Side-chain replacements in a minibinder against a CarD-like/TRCF domain protein

The target is a CarD-like/TRCF RNAP-interacting domain-containing protein, or possibly one domain of it: MKLSEVSVGQKLYLVHSNRGEYQTYDVNVTKVNTSSIYVKKPDNGYERRFTRKGKFPLREKDPFGGWLGSTYLTDVPNQAALWQKRNERNKKLDDELESYMMKISSISDLDEKESVIKSVAALITTN

The starting design is a minibinder of 63 residues: HAESPFERLRRFFDEARRNLAAFQVPPKKKGDEPLPDEEVERIARNAQRVIDALRAVVGPHLQ

Co-folded model of the target and the binder:
Amino acid sequence: MKLSEVSVGQKLYLVHSNRGEYQTYDVNVTKVNTSSIYVKKPDNGYERRFTRKGKFPLREKDPFGGWLGSTYLTDVPNQAALWQKRNERNKKLDDELESYMMKISSISDLDEKESVIKSVAALITTN
Amino acid sequence: HAESPFERLRRFFDEARRNLAAFQVPPKKKGDEPLPDEEVERIARNAQRVIDALRAVVGPHLQ
């Protein structure tokens, strides 16, 4: 949704990210002005302020330099799951890249290794 | 000085890995915004292209 569509009483979500772990909390919008969106968890009295600039997800300004992780406001209920899935895919791709390059490096026959390297380099270049 | 096929492959590999590592979601650095979905998908697609080339050539050498 657009930030301009946010209204008081609306349900949104906080995602707290720390060292690859995510926690999601339901929040409601308590106040909206031209510069900010304020939200509160149902069971606690602390309002949290997000700058009304850009698009969701919005990062909370971090008074402690990221020591305790990062907090984001989003309109997507499964935002944390989506981020987790993308990070897992990126790690899987990186692991697979490393695995194949290690296999090439372990080819003991130098003529075979050179042939394999030339073939891969040619394929990547043509694409 | 001409780049050998070995140097070229290493350059593509290093670039693919560096790009994957640089685009964590959410980002590590304070103040950084999450990358647009399109950028994340483009980076993953480029890494997959390199992997597909590796698999096509190296796969026949696997048991």

All structures and binding effects described here come from computation, and none has been measured.

The site lies mostly along the target's C-terminal helices, which the binder covers with two helices of its own. From the first, Phe6, Leu9, Phe12 and Phe13 meet a hydrophobic surface that includes target Leu97, Met101, Ile117, Val120 and Ile124. The second runs past target Leu93, Tyr100 and Val116, and forms salt bridges with target Arg86, Arg89 and Glu96. The binder's connecting loop reaches over to target Tyr22, Tyr72 and Trp83. Each trial makes replacements in the incumbent, the best design so far, and is judged against it.

The first trial changes binder Phe12 to Asp and is predicted to be neutral. The aspartate still rests against target Ile124, as the ring did, and binder Val50 now reaches that residue too. The contact apparently does not require an aromatic group. The starting design remains the incumbent.

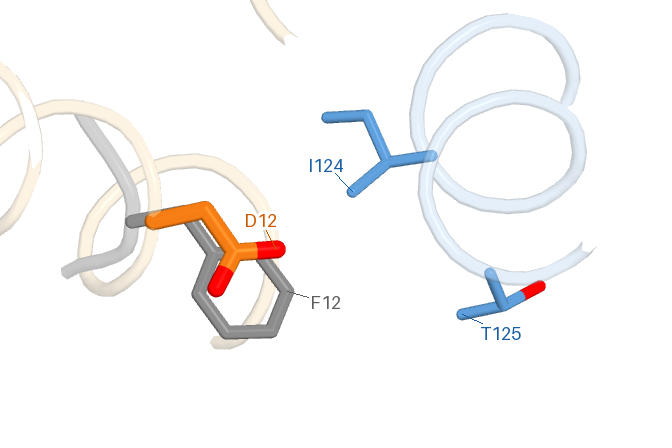
Phe12 to Asp beside target Ile124 and Thr125, with the old side chain in gray, the new one in orange and target residues in blue. Each close-up shows one of several predicted models, with close polar atoms joined by dashes; the text follows the consensus of the predictions, so the two can differ.

Next comes Gly59 to Asp, and predicted binding is improved. The glycine, late in the second helix, has no lasting contact with the target, whereas the aspartate lies against target Tyr100 and hydrogen bonds to it. Binder Arg55 gives up its own hydrogen bond to that tyrosine, so the carboxylate may simply be the better partner for it. This variant becomes the incumbent.

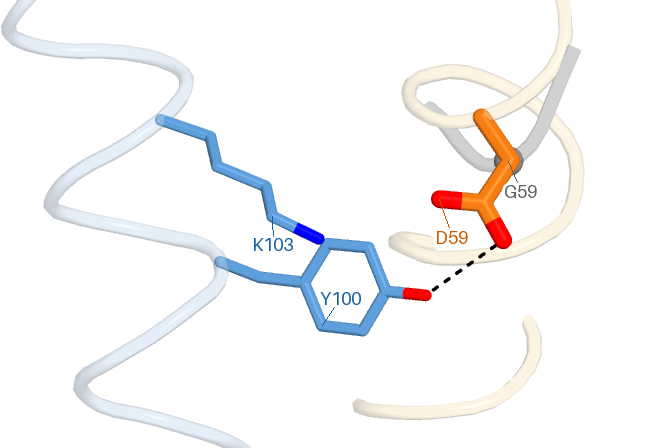
Gly59 to Asp, with target Tyr100 and Lys103.

Replacing Ala56 with Ser leaves predicted binding unchanged. Either side chain only grazes target Leu123, so the added hydroxyl probably has little to gain or disturb. Ala56 stays.

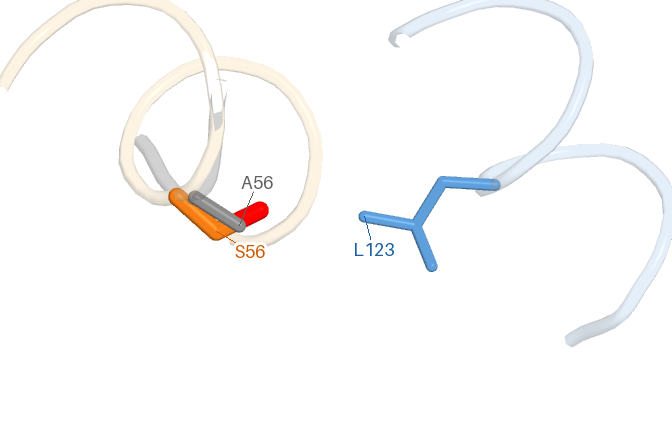
Ala56 to Ser, next to target Leu123.

The fourth trial combines Val40 to Glu with Val57 to Tyr and ranks far lower. Glu40 keeps the valine's contact with target Arg86 and adds salt bridges to it and to target Arg89, which looks favorable in itself. Val57 sits among target Val116, Ser119 and Val120, but the tyrosine loses both valines and lies against Ser119 and Leu123. A plausible reading is that the ring is too large for the spot, although the two replacements cannot be separated here. Neither is kept.

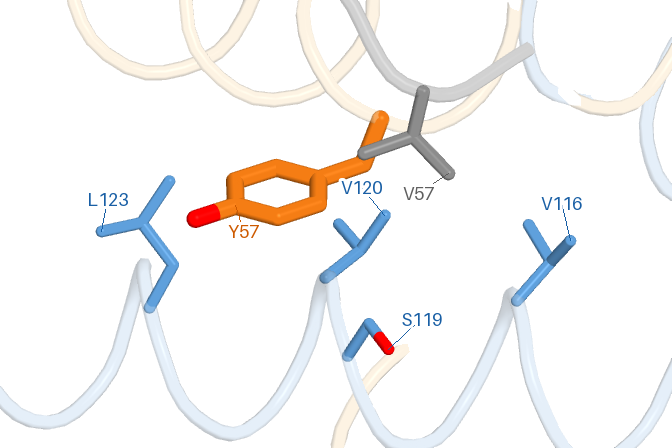
Val57 to Tyr, with target Val116, Ser119, Val120 and Leu123.

Ile51 to Asn, together with Leu62 to Lys, is predicted to be deleterious. The isoleucine covers target Leu93, Glu96 and Leu97. The asparagine stays in that neighborhood, hydrogen bonding to Glu96 and to the backbone of both leucines, but such bonds may not repay the cost of taking an amide out of water. Meanwhile Lys62 lacks the leucine's contact with target Lys103, perhaps through charge repulsion, and binder Asp59 comes away from target Tyr100. Any of these could contribute, and the incumbent stands.

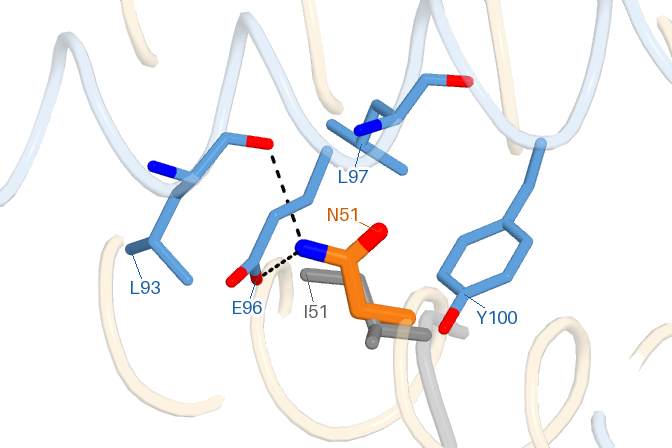
Ile51 to Asn, with target Leu93, Glu96, Leu97 and Tyr100.

For Arg49 to Asn with Val57 to His, the predicted effect is negative. Arg49 reaches the backbone of target Ile124 with a hydrogen bond and leans on target Asn127, while the shorter asparagine holds on to neither. His57 behaves as the tyrosine did, trading target Val116 and Val120 for Leu123. Two different rings now show the same shift, which suggests that a compact aliphatic group suits this position, though neither was tried alone. The pair is discarded.

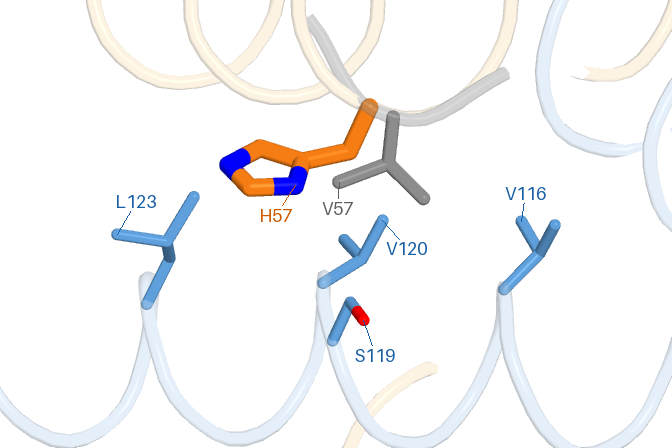
Val57 to His, with target Val116, Ser119, Val120 and Leu123.

The seventh trial, Arg55 to Lys, ranks about level with the incumbent. Lysine reproduces both the salt bridge to target Glu96 and the contact with target Tyr100. A long side chain ending in a positive charge seems to be enough, and Arg55 is retained.

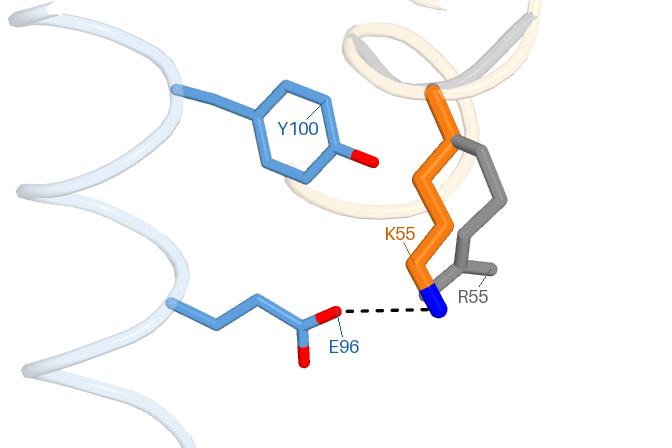
Arg55 to Lys, with target Glu96 and Tyr100.

A variant carrying Gly31 to Trp and Arg55 to Asn is expected to be a weaker binder. In the loop, Gly31 only brushes target Arg59, and the tryptophan finds no stable partner. Asn55 hydrogen bonds to target Tyr100 but forfeits the arginine's packing there and its salt bridge to target Glu96. Given the lysine result, leaving that glutamate unpaired is a reasonable explanation, but the loop may also suffer from losing a flexible glycine. Neither replacement goes forward.

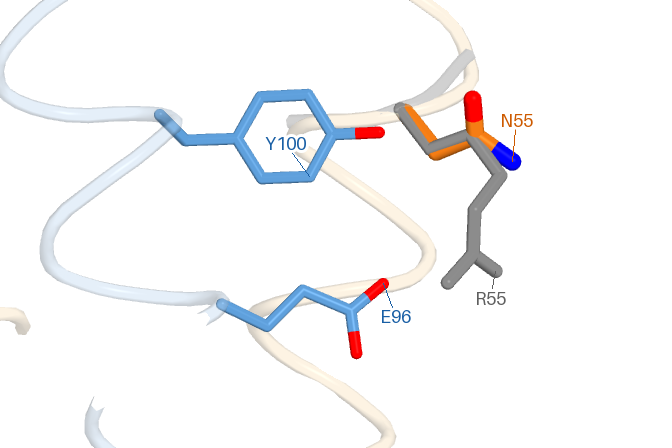
Arg55 to Asn, with target Glu96 and Tyr100.

With Leu20 to Tyr and Pro26 to Met, predicted binding is reduced. Leu20 touches target Asn90, Leu93 and Asp94, of which the tyrosine keeps only Asn90. Pro26 nestles against target Ser17, Tyr22 and Tyr72, and the methionine engages none of them. Next door, binder Val25 loses its backbone hydrogen bonds to target Tyr22 and Asn87. The loop seems to have been unseated, whether by the loss of proline's rigidity, the bulk of the tyrosine, or both. The incumbent is unchanged.

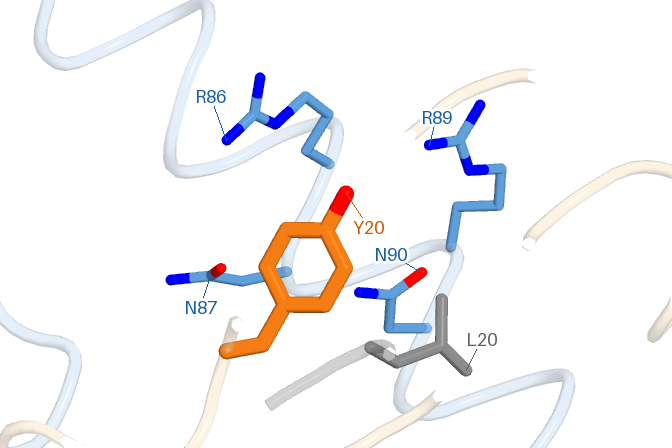
Leu20 to Tyr, with the old binder laid onto the new pose, near target Arg86, Asn87, Arg89 and Asn90.

The tenth trial pairs Val25 to Leu with Asp59 to Val, and it ranks lower. Leu25 preserves the backbone hydrogen bonds to target Tyr22 and Asn87, along with the packing against target Trp83 and Arg86. Val59 cannot form the aspartate's hydrogen bond to target Tyr100 and hardly reaches the ring, and binder Arg55 resumes its original bond to it. This largely undoes the contacts gained in the second trial, making position 59 the likelier cause. Val25 and Asp59 both stay.

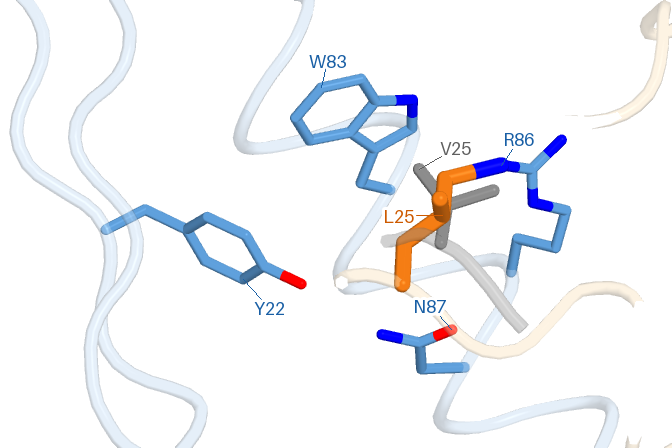
Val25 to Leu, with target Tyr22, Trp83, Arg86 and Asn87.

Phe6 to Trp with Lys30 to Gly is predicted to be neutral. The larger ring keeps its contact with target Ile117 and extends to target Met101. Lys30 rests on target Gly65, whereas the glycine makes only glancing contact with it and with target Arg59. A small gain and a small loss may cancel, or neither may matter. The pair is not adopted.

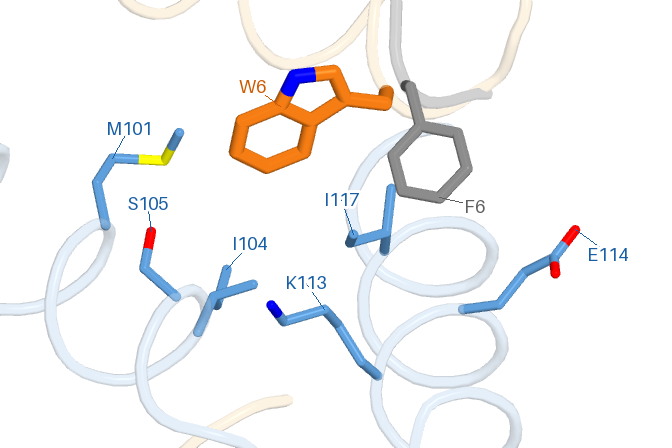
Phe6 to Trp, with target Met101, Ile104, Ser105, Lys113, Glu114 and Ile117.

The twelfth trial is Leu54 to Ala, and the predicted effect is positive. Leucine contacts target Tyr100 and Val120, and alanine keeps only the tyrosine. Around it, however, binder Phe13 and Ile51 now reach Tyr100 as well, and binder Arg10 picks up target Met101. In exchange, binder Leu9 leaves Met101 and Phe13 leaves target Glu98. The smaller side chain may give its neighbors room to close around the tyrosine, a reminder that more hydrophobic bulk need not mean a better fit. Ala54 joins Asp59 in the new incumbent.

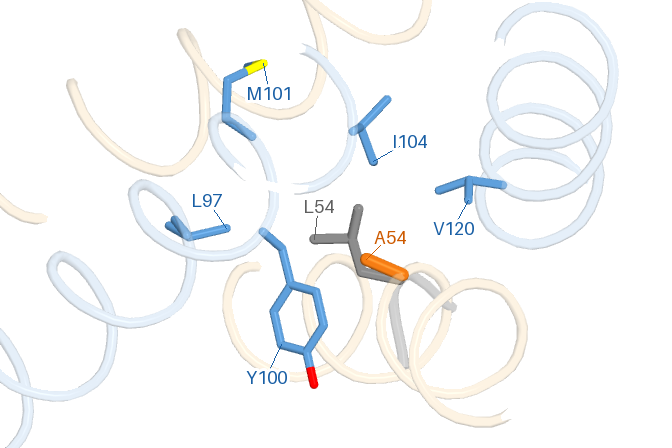
Leu54 to Ala, with target Leu97, Tyr100, Met101, Ile104 and Val120.

On this background, Phe6 to Trp by itself leaves predicted binding unchanged. Where phenylalanine touches target Ile117, the indole also spreads over target Met101, Ile104 and Ser105. The binder loop gains backbone hydrogen bonds to target Tyr72 and Arg59 too. These contacts would suggest a gain, so they do not explain the result. The incumbent keeps Phe6.

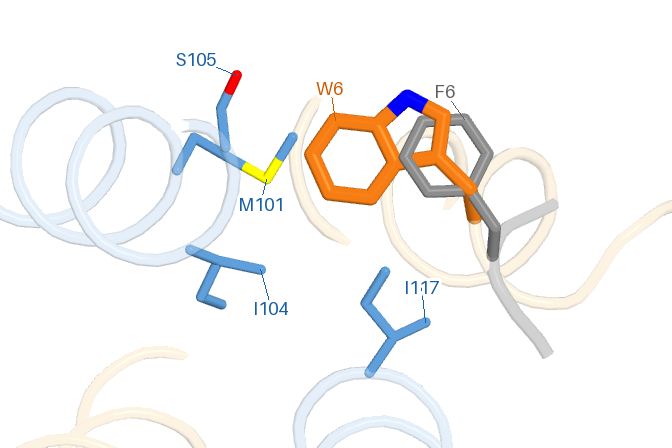
Phe6 to Trp, with target Met101, Ile104, Ser105 and Ile117.

Combining Phe6 to Trp with Phe23 to Ala is predicted to be beneficial. Trp6 again adds target Met101 and Ser105 to the Ile117 contact. Position 23, at the far end of the first helix, only skims target Asn90 with either side chain. Elsewhere, binder Glu41 gains a salt bridge to target Arg86, and binder Ala44 meets target Arg89. Since the tryptophan alone is neutral against the same incumbent, Ala23 appears to make the difference, either independently or in concert with it. The effect is probably indirect, perhaps letting the start of the second helix settle closer to the target. Both replacements enter the incumbent.

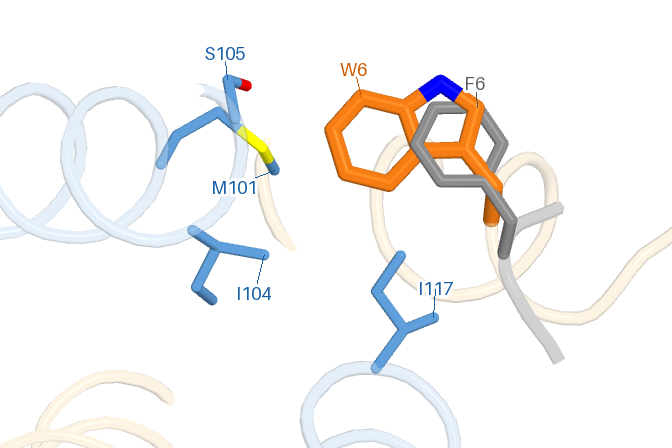
Phe6 to Trp in the paired trial, with target Met101, Ile104, Ser105 and Ile117.

Val58 to Leu ranks about the same as the incumbent. Both side chains lie on target Tyr100 and Ile104, with leucine exchanging target Lys103 for Val116. Binder Trp6 gains contact with Ile104, while binder Asp59, His61 and Leu62 each lose some packing. The extra carbon seems to rearrange contacts with no net benefit, so Val58 remains.

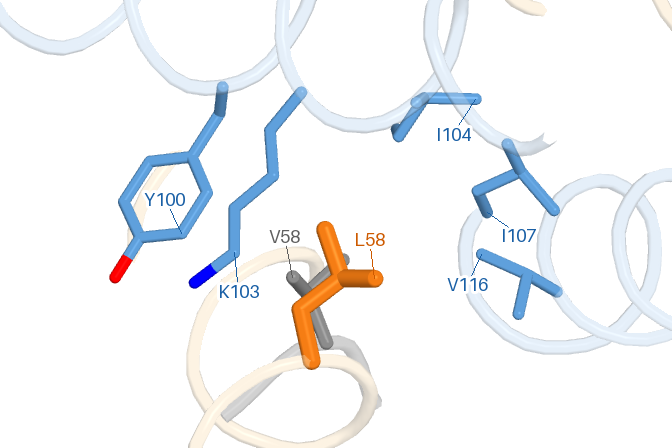
Val58 to Leu, with target Tyr100, Lys103, Ile104, Ile107 and Val116.

For Ile51 to Lys, the predicted effect is neutral. Lysine gives up the isoleucine's contacts with target Leu93 and Leu97, but still lies along target Glu96 and Tyr100 and takes over the Glu96 salt bridge from binder Arg55. Its long hydrocarbon stem and paired charge may compensate in a way the short asparagine could not, although that earlier trial also altered position 62. Ile51 is kept.

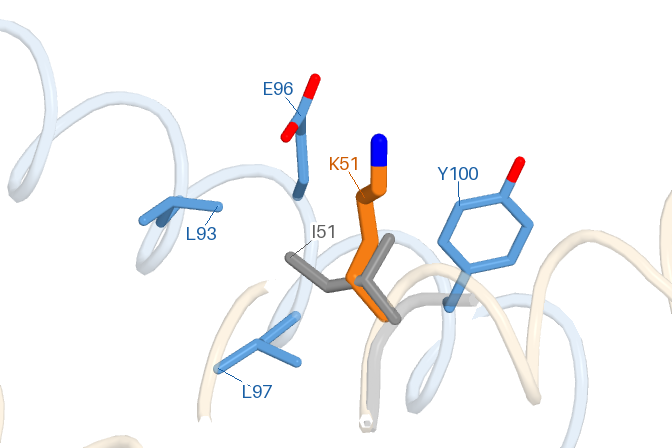
Ile51 to Lys, with target Leu93, Glu96, Leu97 and Tyr100.

The best design overall is the one from the fourteenth trial, carrying Phe6 to Trp, Phe23 to Ala, Leu54 to Ala and Gly59 to Asp. It ranks far higher than the start, and its interface is predicted with confidence.

Its sequence is: HAESPWERLRRFFDEARRNLAAAQVPPKKKGDEPLPDEEVERIARNAQRVIDAARAVVDPHLQ

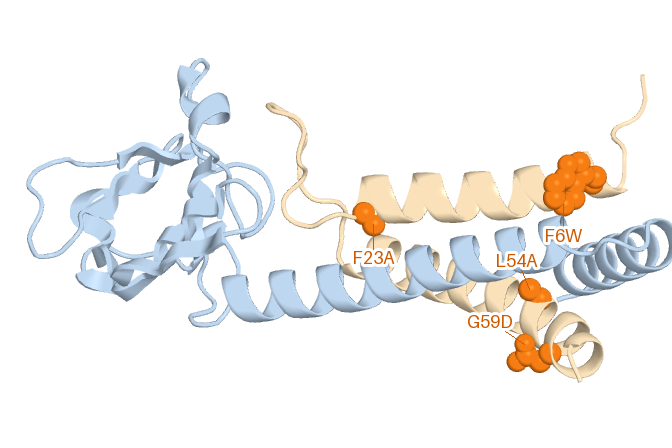
The final complex, with the target in pale blue, the binder in pale orange and the side chains that differ from the start as orange spheres.

Taken together, the predictions favor a closely fitted hydrophobic face against target Leu97, Tyr100, Met101, Ile117 and Val120. On the binder's first helix, that face includes either Phe or Trp at position 6, along with Leu9 and Phe13, which were never varied. On the second, the preference is for a small residue at 54, a modest aliphatic one at 57 and 58, and an aspartate at 59 to hydrogen bond with target Tyr100. Binder positions 12 and 56 tolerate the polar residues tried, position 51 accepts Ile or Lys, and alanine is favored at 23, at least alongside Trp6.

Around that face, the favored designs match the target's charges. A long basic side chain at binder position 55 or 51 pairs with target Glu96. Binder Arg17 pairs with target Asp94 and Glu98, and binder Asp37 and Glu41 serve target Arg86 and Arg89, though these binder residues were also left untested. The loop is modelled as anchored by Pro26 and the backbone of position 25. The evidence on what to avoid comes from paired replacements and is less certain, but the predictions argue against rings at 57, a short amide at 49, 51 or 55, valine at 59, and disturbing Leu20 and Pro26 together.